# Side-chain changes in a minibinder against a DUF211 domain-containing protein

The target was a DUF211 domain-containing protein from Thermoproteaceae.

Target sequence: MVGLRRVVLDVDVPSSISTVELADKLGRVSGVKAVNITVTDTDVEVLGLVIVIEGDNIDYNGVKGVIEDLGGAIRSVDQVIVGEYILEINPQLLKEK

Starting binder sequence: GRPMSEREALRAAYRAAREFLESEGTVPFELDDYDARLYREDGRVVLEVDGEVFEAAGDDLVQLIARLFFAALRLLRRRRAAQ

Computed backbone of the complex, before any changes:
Amino acid sequence: MVGLRRVVLDVDVPSSISTVELADKLGRVSGVKAVNITVTDTDVEVLGLVIVIEGDNIDYNGVKGVIEDLGGAIRSVDQVIVGEYILEINPQLLKEK
Amino acid sequence: GRPMSEREALRAAYRAAREFLESEGTVPFELDDYDARLYREDGRVVLEVDGEVFEAAGDDLVQLIARLFFAALRLLRRRRAAQ
């Protein structure tokens, strides 16, 4: 079965949101096996997050729905991995100048 | 000098939503270069921006406000870009 294995999202949410609750809700989406939420930016009203989701045939629309239901906005999709396994790329190749 | 960044606009909207949840009155705020108002009418949440009216009903006020905000922002920016 070929499907979504990893997605990396740059997301803004209301600063009052519980990142633990968000991670839990994302983890319950079909196909999701692991969620990592890293806070990358903060201010009074907005919490900036990088969200890494890994799994097997991840329901992306479900992921998007959870984020938007909490008032969040996906700013960009920074990585997408599809297939039978996660194809890793050397990080140095991604930082070319 | 330019319109609000997306982060700045989200900050304004989230602040308006927080104030809206804490009171029964009309919450004024600024969306890009437009004056905006959030209020309740007939069991609905109403967002009025530059003479345009966006409204919805539902159980989750934060979600409703965010959806109205993005709908308004998309329309107004599209109109500005089209001129």
């Amino acid at each position: 079965m070929v499907g979504l294995r990893r997605v990396v999202l740059d997301v803004d949410v209301p600063s009052s949101i519980s990142t633990v609750e968000l991670a839990d809700k994302l983890g319950r989406v079909s196909g999701v096996k692991a969620v990592n939420i890293t806070v990358t930016d903060t201010d009074v009203e907005v919490l900036g997050l990088v969200i890494v989701i890994e799994g097997d045939n991840i329901d992306y629309n479900g992921v998007k729905g959870v984020i938007e239901d909490l008032g969040g906005a996906i700013r960009s999709v920074d990585q997408v991995i599809v297939g039978e396994y996660i194809l890793e790329i050397n990080p140095q190749l991604l930082k070319e100048k | 000098g330019r319109p609000m960044s997306e982060r700045e606009a989200l900050r304004a909207a989230y602040r308006a939503a927080r104030e809206f949840l804490e009171s029964e009155g009309t919450v004024p705020f600024e969306l890009d270069d437009y004056d905006a108002r959030l209020y309740r009418e007939d069991g609905r949440v109403v967002l009025e921006v530059d003479g345009e009216v966006f409204e919805a009903a539902g159980d989750d006020l934060v979600q409703l406000i965010a959806r109205l905000f993005f709908a308004a922002l998309r329309l107004l920016r599209r109109r500005r870009a089209a001129q």

All structures and outcomes were computed rather than measured, with binding changes read from a model's rating of each interface.

## 1. R7D+R18W+V62S

The starting design served as the first reference. In binder helix 1, Arg7 formed salt bridges with target Asp12 and Asp41, and Arg18 with Glu45. In helix 2, Val62 rested against target Pro14.

Predicted affinity fell, and the variant could not be placed reliably. Asp7 would face two like charges, a plausible penalty, but the other changes also removed contacting side chains and could have contributed.

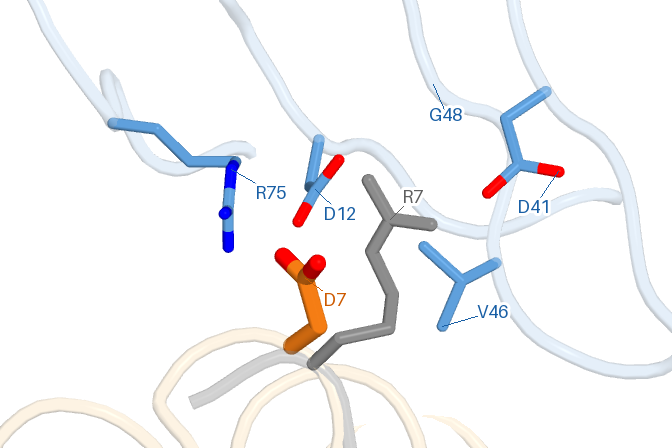
R7D (old side chain gray, new orange) laid onto the reference pose near target Asp12, Asp41 and Arg75 (blue). Dashes in these pictures mark polar contacts in a single prediction; the description keeps to bonds found in a majority of the models.

## 2. R11M+R15K+Q63F

Binder Arg11 paired with target Asp43 and, like Arg15, lay against Glu45. Gln63, in helix 2, hydrogen-bonded to target Asp69.

The combination was predicted to destabilize the complex, and no dependable binding geometry emerged. Methionine cannot form a salt bridge, nor phenylalanine a side-chain hydrogen bond, so lost polar pairings were a possible cause.

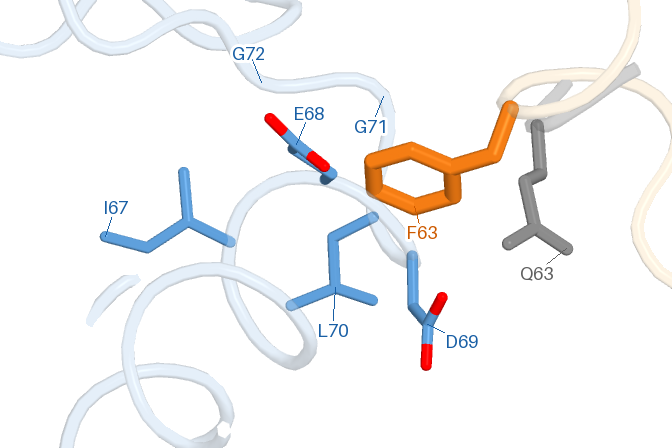
Q63F laid onto the reference pose beside target Glu68, Asp69 and Leu70.

## 3. L10R+R11N+A66N

Binder Leu10 touched target Asp12 and Ala73, Arg11 bridged to Asp43, and Ala66 grazed Gly71.

This variant was inferior by the score, with an uncertain placement. It put polar groups at two nonpolar positions and removed a charge pair, any of which might have been costly.

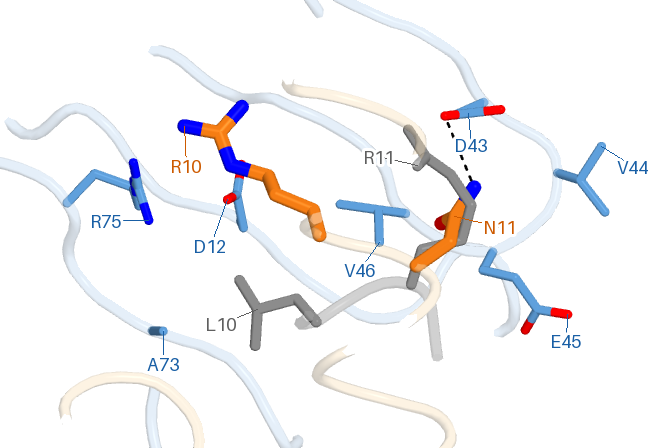
L10R+R11N with target Asp12, Asp43, Glu45 and Ala73.

## 4. R18E

Binder Arg18 formed a salt bridge with Glu45, in a target loop.

Reversing its charge was expected to reduce affinity, and the model settled on no clear pose. An attraction to Glu45 had probably become a repulsion.

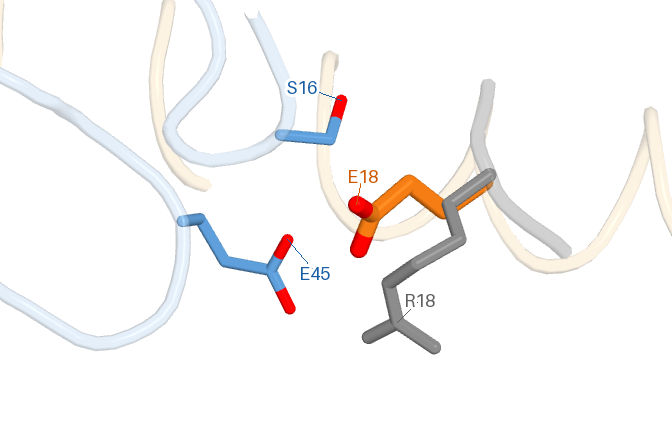
R18E laid onto the reference pose near target Ser16 and Glu45.

## 5. Y14V

Tyr14, in binder helix 1, contacted target Val13, Pro14, Glu45, Val46 and Gly71, and hydrogen-bonded to the Gly71 backbone.

Predicted affinity rose, and the variant became the reference. Val14 touched only Pro14 and Glu45, but binder Leu10 now reached Val13, Pro14 and Val46. Among other adjustments, binder Arg18 exchanged its Glu45 salt bridge for a hydrogen bond to the Val44 backbone, and Gln63 no longer lay against Asp69. Removing the ring probably let the helix settle more snugly, outweighing the loss of tyrosine's hydrogen bond.

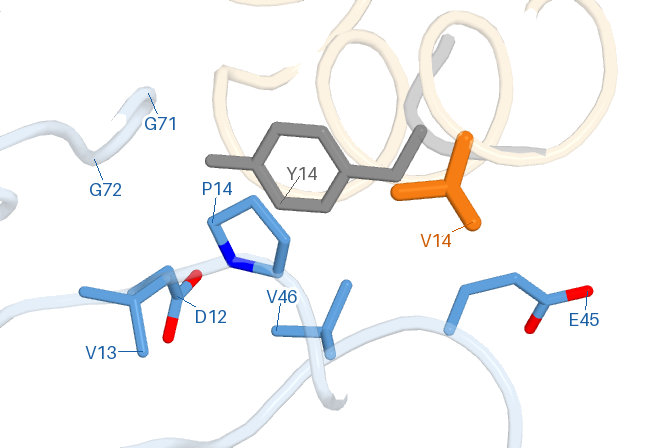
Y14V with target Val13, Pro14, Glu45, Val46 and Gly71.

## 6. R15H

In the new reference, binder Arg15 lay along target Glu45 and formed a salt bridge with it.

The change was predicted to be harmful. His15 still touched Glu45 but offered a hydrogen bond in place of the charge pair, and binder Arg18 lost its bond to Val44. Shorter and mostly uncharged at neutral pH, histidine was probably a poorer partner for the carboxylate.

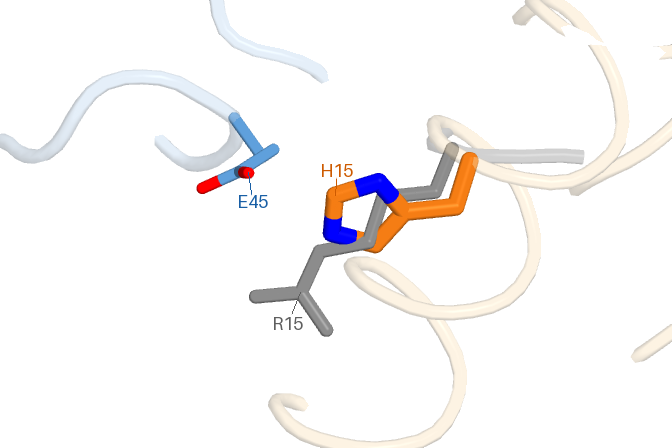
R15H beside target Glu45.

## 7. L10I+F20L+E22R

Binder Leu10 sat against target Asp12, Val13, Pro14 and Val46. Phe20 and Glu22, further along helix 1, had no lasting contact with the target.

Predicted affinity stayed about level, and the reference was retained. Ile10 kept all four partners, while Leu20 and Arg22 remained off the interface. Binder Glu6 gained contact with target Ala73 and Arg75, but Val14 lost Pro14 and Arg15 lost Glu45, so gains and losses may have cancelled.

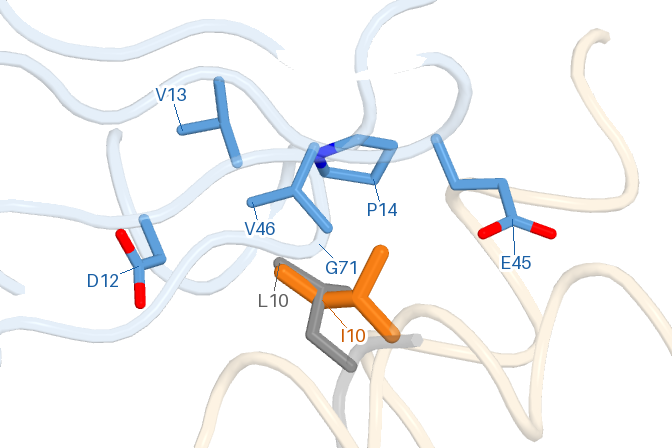
L10I from the combined variant, with target Asp12, Val13, Pro14 and Val46.

## 8. L10I

This variant changed only binder Leu10, the neighbor of target Asp12, Val13, Pro14 and Val46.

The change was predicted to be harmless but brought no clear benefit, so it was not kept. Ile10 met the same residues, while small contacts came and went elsewhere. The patch apparently accepted either branching pattern in an aliphatic side chain of this size.

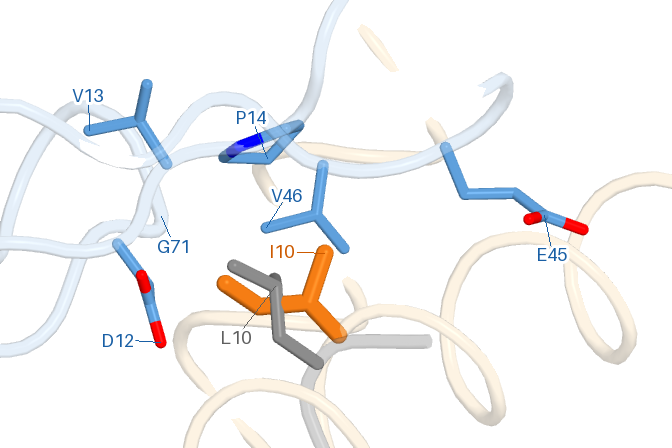
L10I alone, with target Asp12, Val13, Pro14 and Val46.

## 9. V14F

Binder Val14 nestled against target Pro14 and Glu45.

Predicted affinity fell sharply, leaving no trustworthy model of the complex. Phenylalanine restored nearly all the bulk of the original tyrosine without its hydroxyl. A ring here may have crowded the interface, a cost that tyrosine could partly repay by bonding to Gly71.

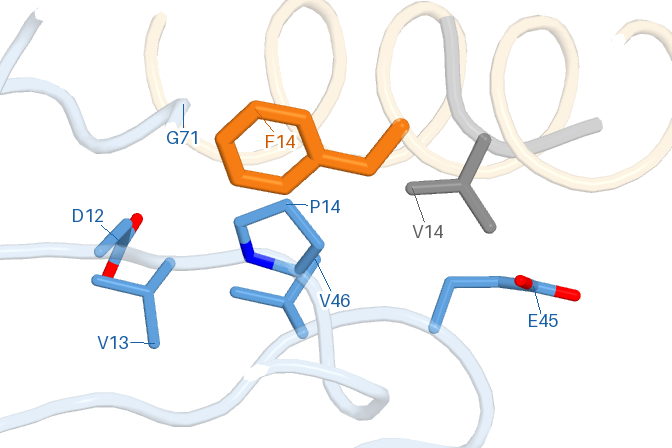
V14F with target Pro14, Glu45, Val46 and Gly71.

## 10. R74I

Arg74, in binder helix 2, only brushed Glu68 on a target helix.

The change was predicted to destabilize the complex. Ile74 made no persistent contact, and the binder shifted: its Val62 moved from target Pro14 to Leu70, and its Gln63 left Ile17 and Leu70. Attraction between arginine and the acidic helix may have helped orient the binder, although so faint a contact did not fully explain the result.

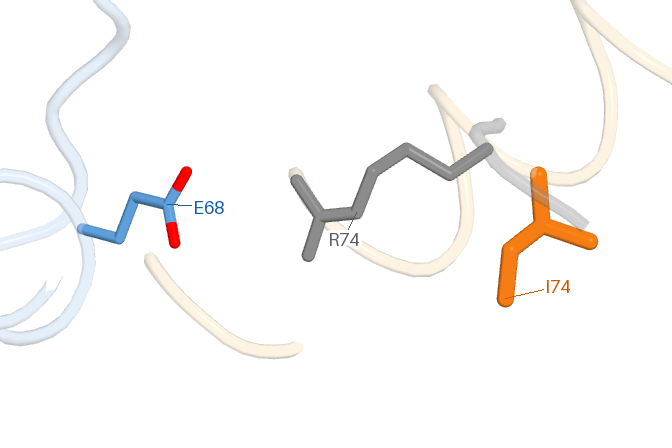
R74I near target Glu68.

## 11. R7H

Binder Arg7 bridged Asp12 and Asp41 on the target's strands, despite lying near the like-charged Arg75.

This variant was far inferior by the score and had no well-defined position on the target. Histidine probably lacked both the reach and the charge to engage the two carboxylates.

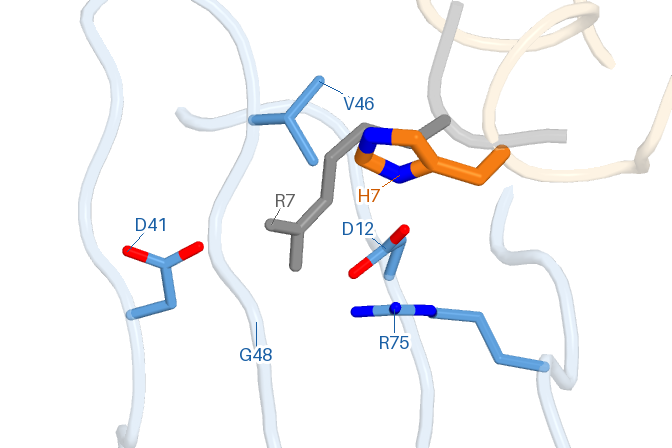
R7H with target Asp12, Asp41 and Arg75.

## 12. R15N+R18E+F70D

Binder Arg15 paired with target Glu45, Arg18 bonded to the Val44 backbone, and Phe70 covered Ala73.

Together the changes were expected to reduce affinity greatly, and no reliable pose was found. They removed two positive charges and added two negative ones opposite an acidic surface, making repulsion a likely cause. R18E had been unfavorable alone in the starting design, but the individual shares here were unknown.

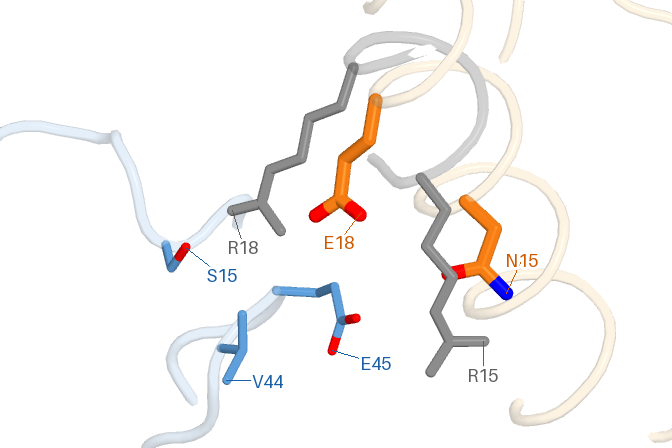
R15N+R18E laid onto the reference pose near target Ser15, Val44 and Glu45.

## 13. F70M

Phe70, in binder helix 2, rested on target Ala73.

Predicted affinity was essentially unchanged, and the reference stood. Met70 only skimmed Gly71 and Ala73, and binder Val62 lost contact with Pro14. The aromatic ring thus seemed dispensable when another hydrophobic group took its place.

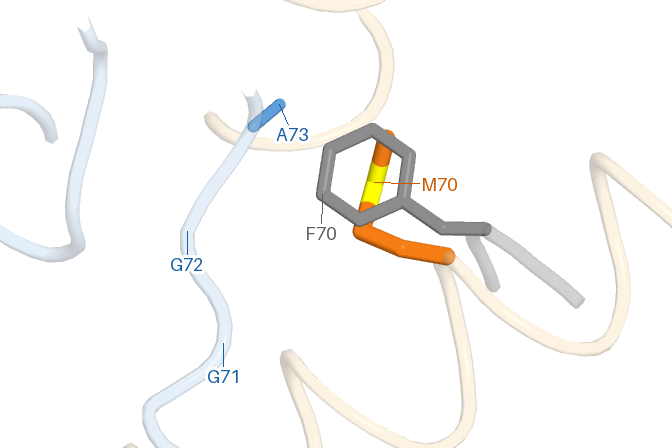
F70M with target Gly71, Gly72 and Ala73.

## 14. R7Y

Binder Arg7, the salt-bridge partner of target Asp12 and Asp41, was this time replaced by tyrosine.

The change was predicted to be very harmful, and the binder's placement became uncertain. Tyrosine is long and can donate a hydrogen bond, but it is neutral. Taken with His7, this suggested that the aspartate pair needed a positive charge.

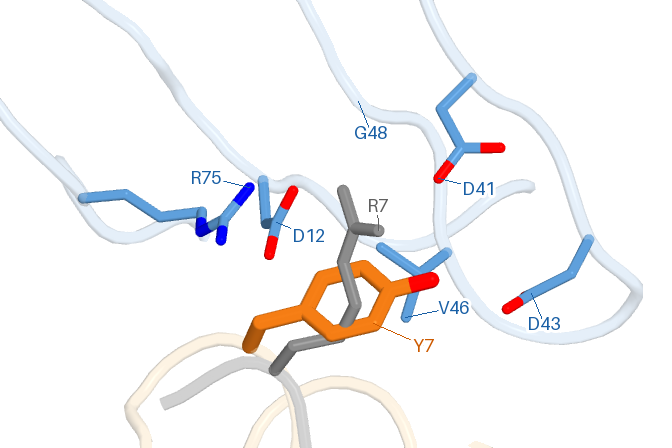
R7Y laid onto the reference pose near target Asp12, Asp41, Asp43 and Arg75.

## 15. L10I+F70L+L75F

Binder Leu10 contacted target Asp12, Val13, Pro14 and Val46, and Phe70 contacted Ala73. Leu75, in helix 2, had no regular partner on the target.

The combination was expected to enhance affinity substantially and became the reference. Ile10 traded Val13 for Gly72, Leu70 kept the Ala73 contact, and Phe75 stayed off the interface. Binder Arg11 gained a salt bridge to Glu45, Glu6 reached Ala73 and Arg7 regained Val46, while Arg18 lost its bond to Val44.

Because L10I alone had been neutral, the gain probably required one or both of the other changes, perhaps by adjusting how the two helices sat together. No variant isolated either of them.

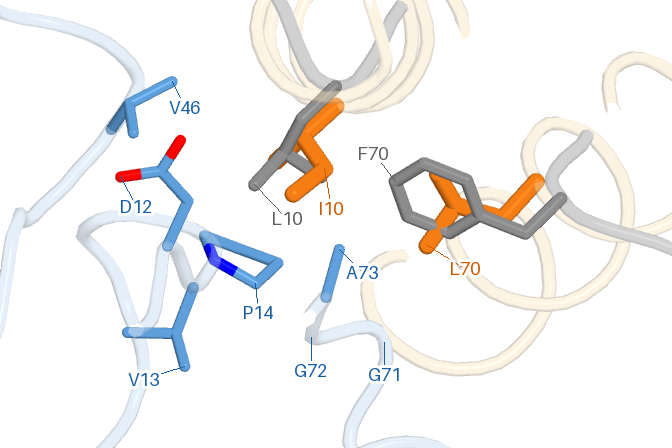
L10I+F70L with target Asp12, Pro14, Val46, Gly72 and Ala73.

## 16. A12E

Ala12, in binder helix 1, did not engage the target.

The change was predicted to be neutral and was not carried forward. Glu12 likewise found no partner. An added negative charge was apparently tolerable when it lay away from the target's acidic residues.

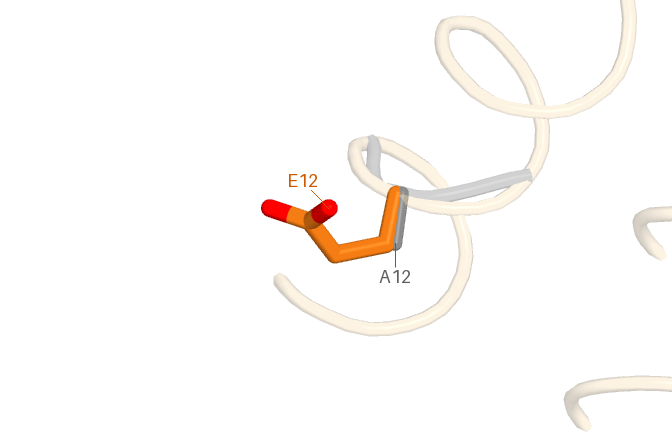
A12E, with no target residue close enough to be drawn.

## 17. E6D+F20L+V53T

Binder Glu6 touched target Ala73. Neither Phe20 in helix 1 nor Val53 in strand 4 made sustained contact with the target.

Predicted affinity fell. Asp6 still touched Ala73, and Leu20 and Thr53 remained off the interface. Binder Arg67 gained a salt bridge to Asp69, but Ile10 lost Gly72, Arg11 lost its bridge to Glu45, and Arg15 no longer lay against that residue. Helix 1 may have been seated less well, though the contacts did not reveal which change was responsible.

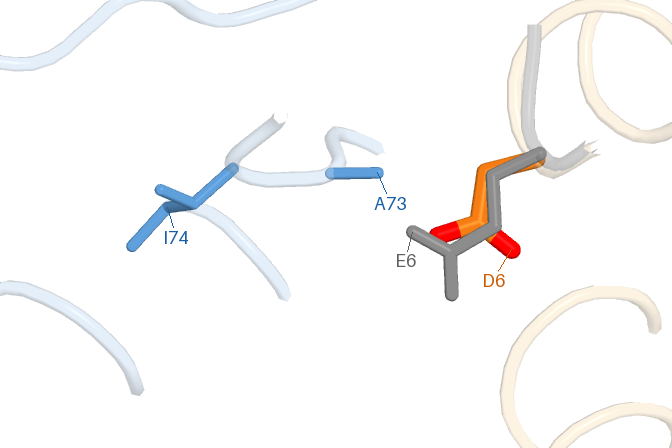
E6D near target Ala73 and Ile74.

## The final design and what the target favors

The best design was variant 15, which carried L10I+Y14V+F70L+L75F relative to the start. It was far superior to the starting design by the score, and its interface was predicted with confidence.

Final binder sequence: GRPMSEREAIRAAVRAAREFLESEGTVPFELDDYDARLYREDGRVVLEVDGEVFEAAGDDLVQLIARLFLAALRFLRRRRAAQ

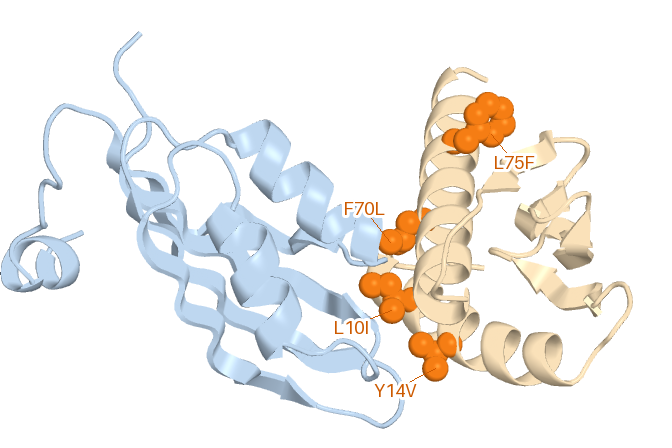
The final complex, with the target pale blue, the binder pale orange and side chains that differ from the start as orange spheres.

The predictions favored a binder that met the target's acidic residues with arginines along helix 1. Arg7 bridged Asp12 and Asp41, Arg11 bridged Asp43 and Glu45, and Arg15 and Arg18 also paired with Glu45. Single changes supported arginine at positions 7, 15 and 18, whereas position 11 was only changed in combination.

Beside these charges, the predictions favored aliphatic side chains around target Pro14: leucine or isoleucine at binder position 10, and the compact valine at 14. On helix 2, position 70 accepted phenylalanine, methionine or leucine near target Ala73, with leucine present in the best design. Binder Arg74, which finally paired with Glu68, appeared worth keeping. Binder Val62, Gln63, Ala66 and Arg67 completed this side of the interface but were never changed individually.

The predictions argued against replacing the interface arginines with neutral or acidic residues, and against an aromatic ring at position 14, especially phenylalanine. Even an arginine that scarcely reached the target could not be assumed to be dispensable.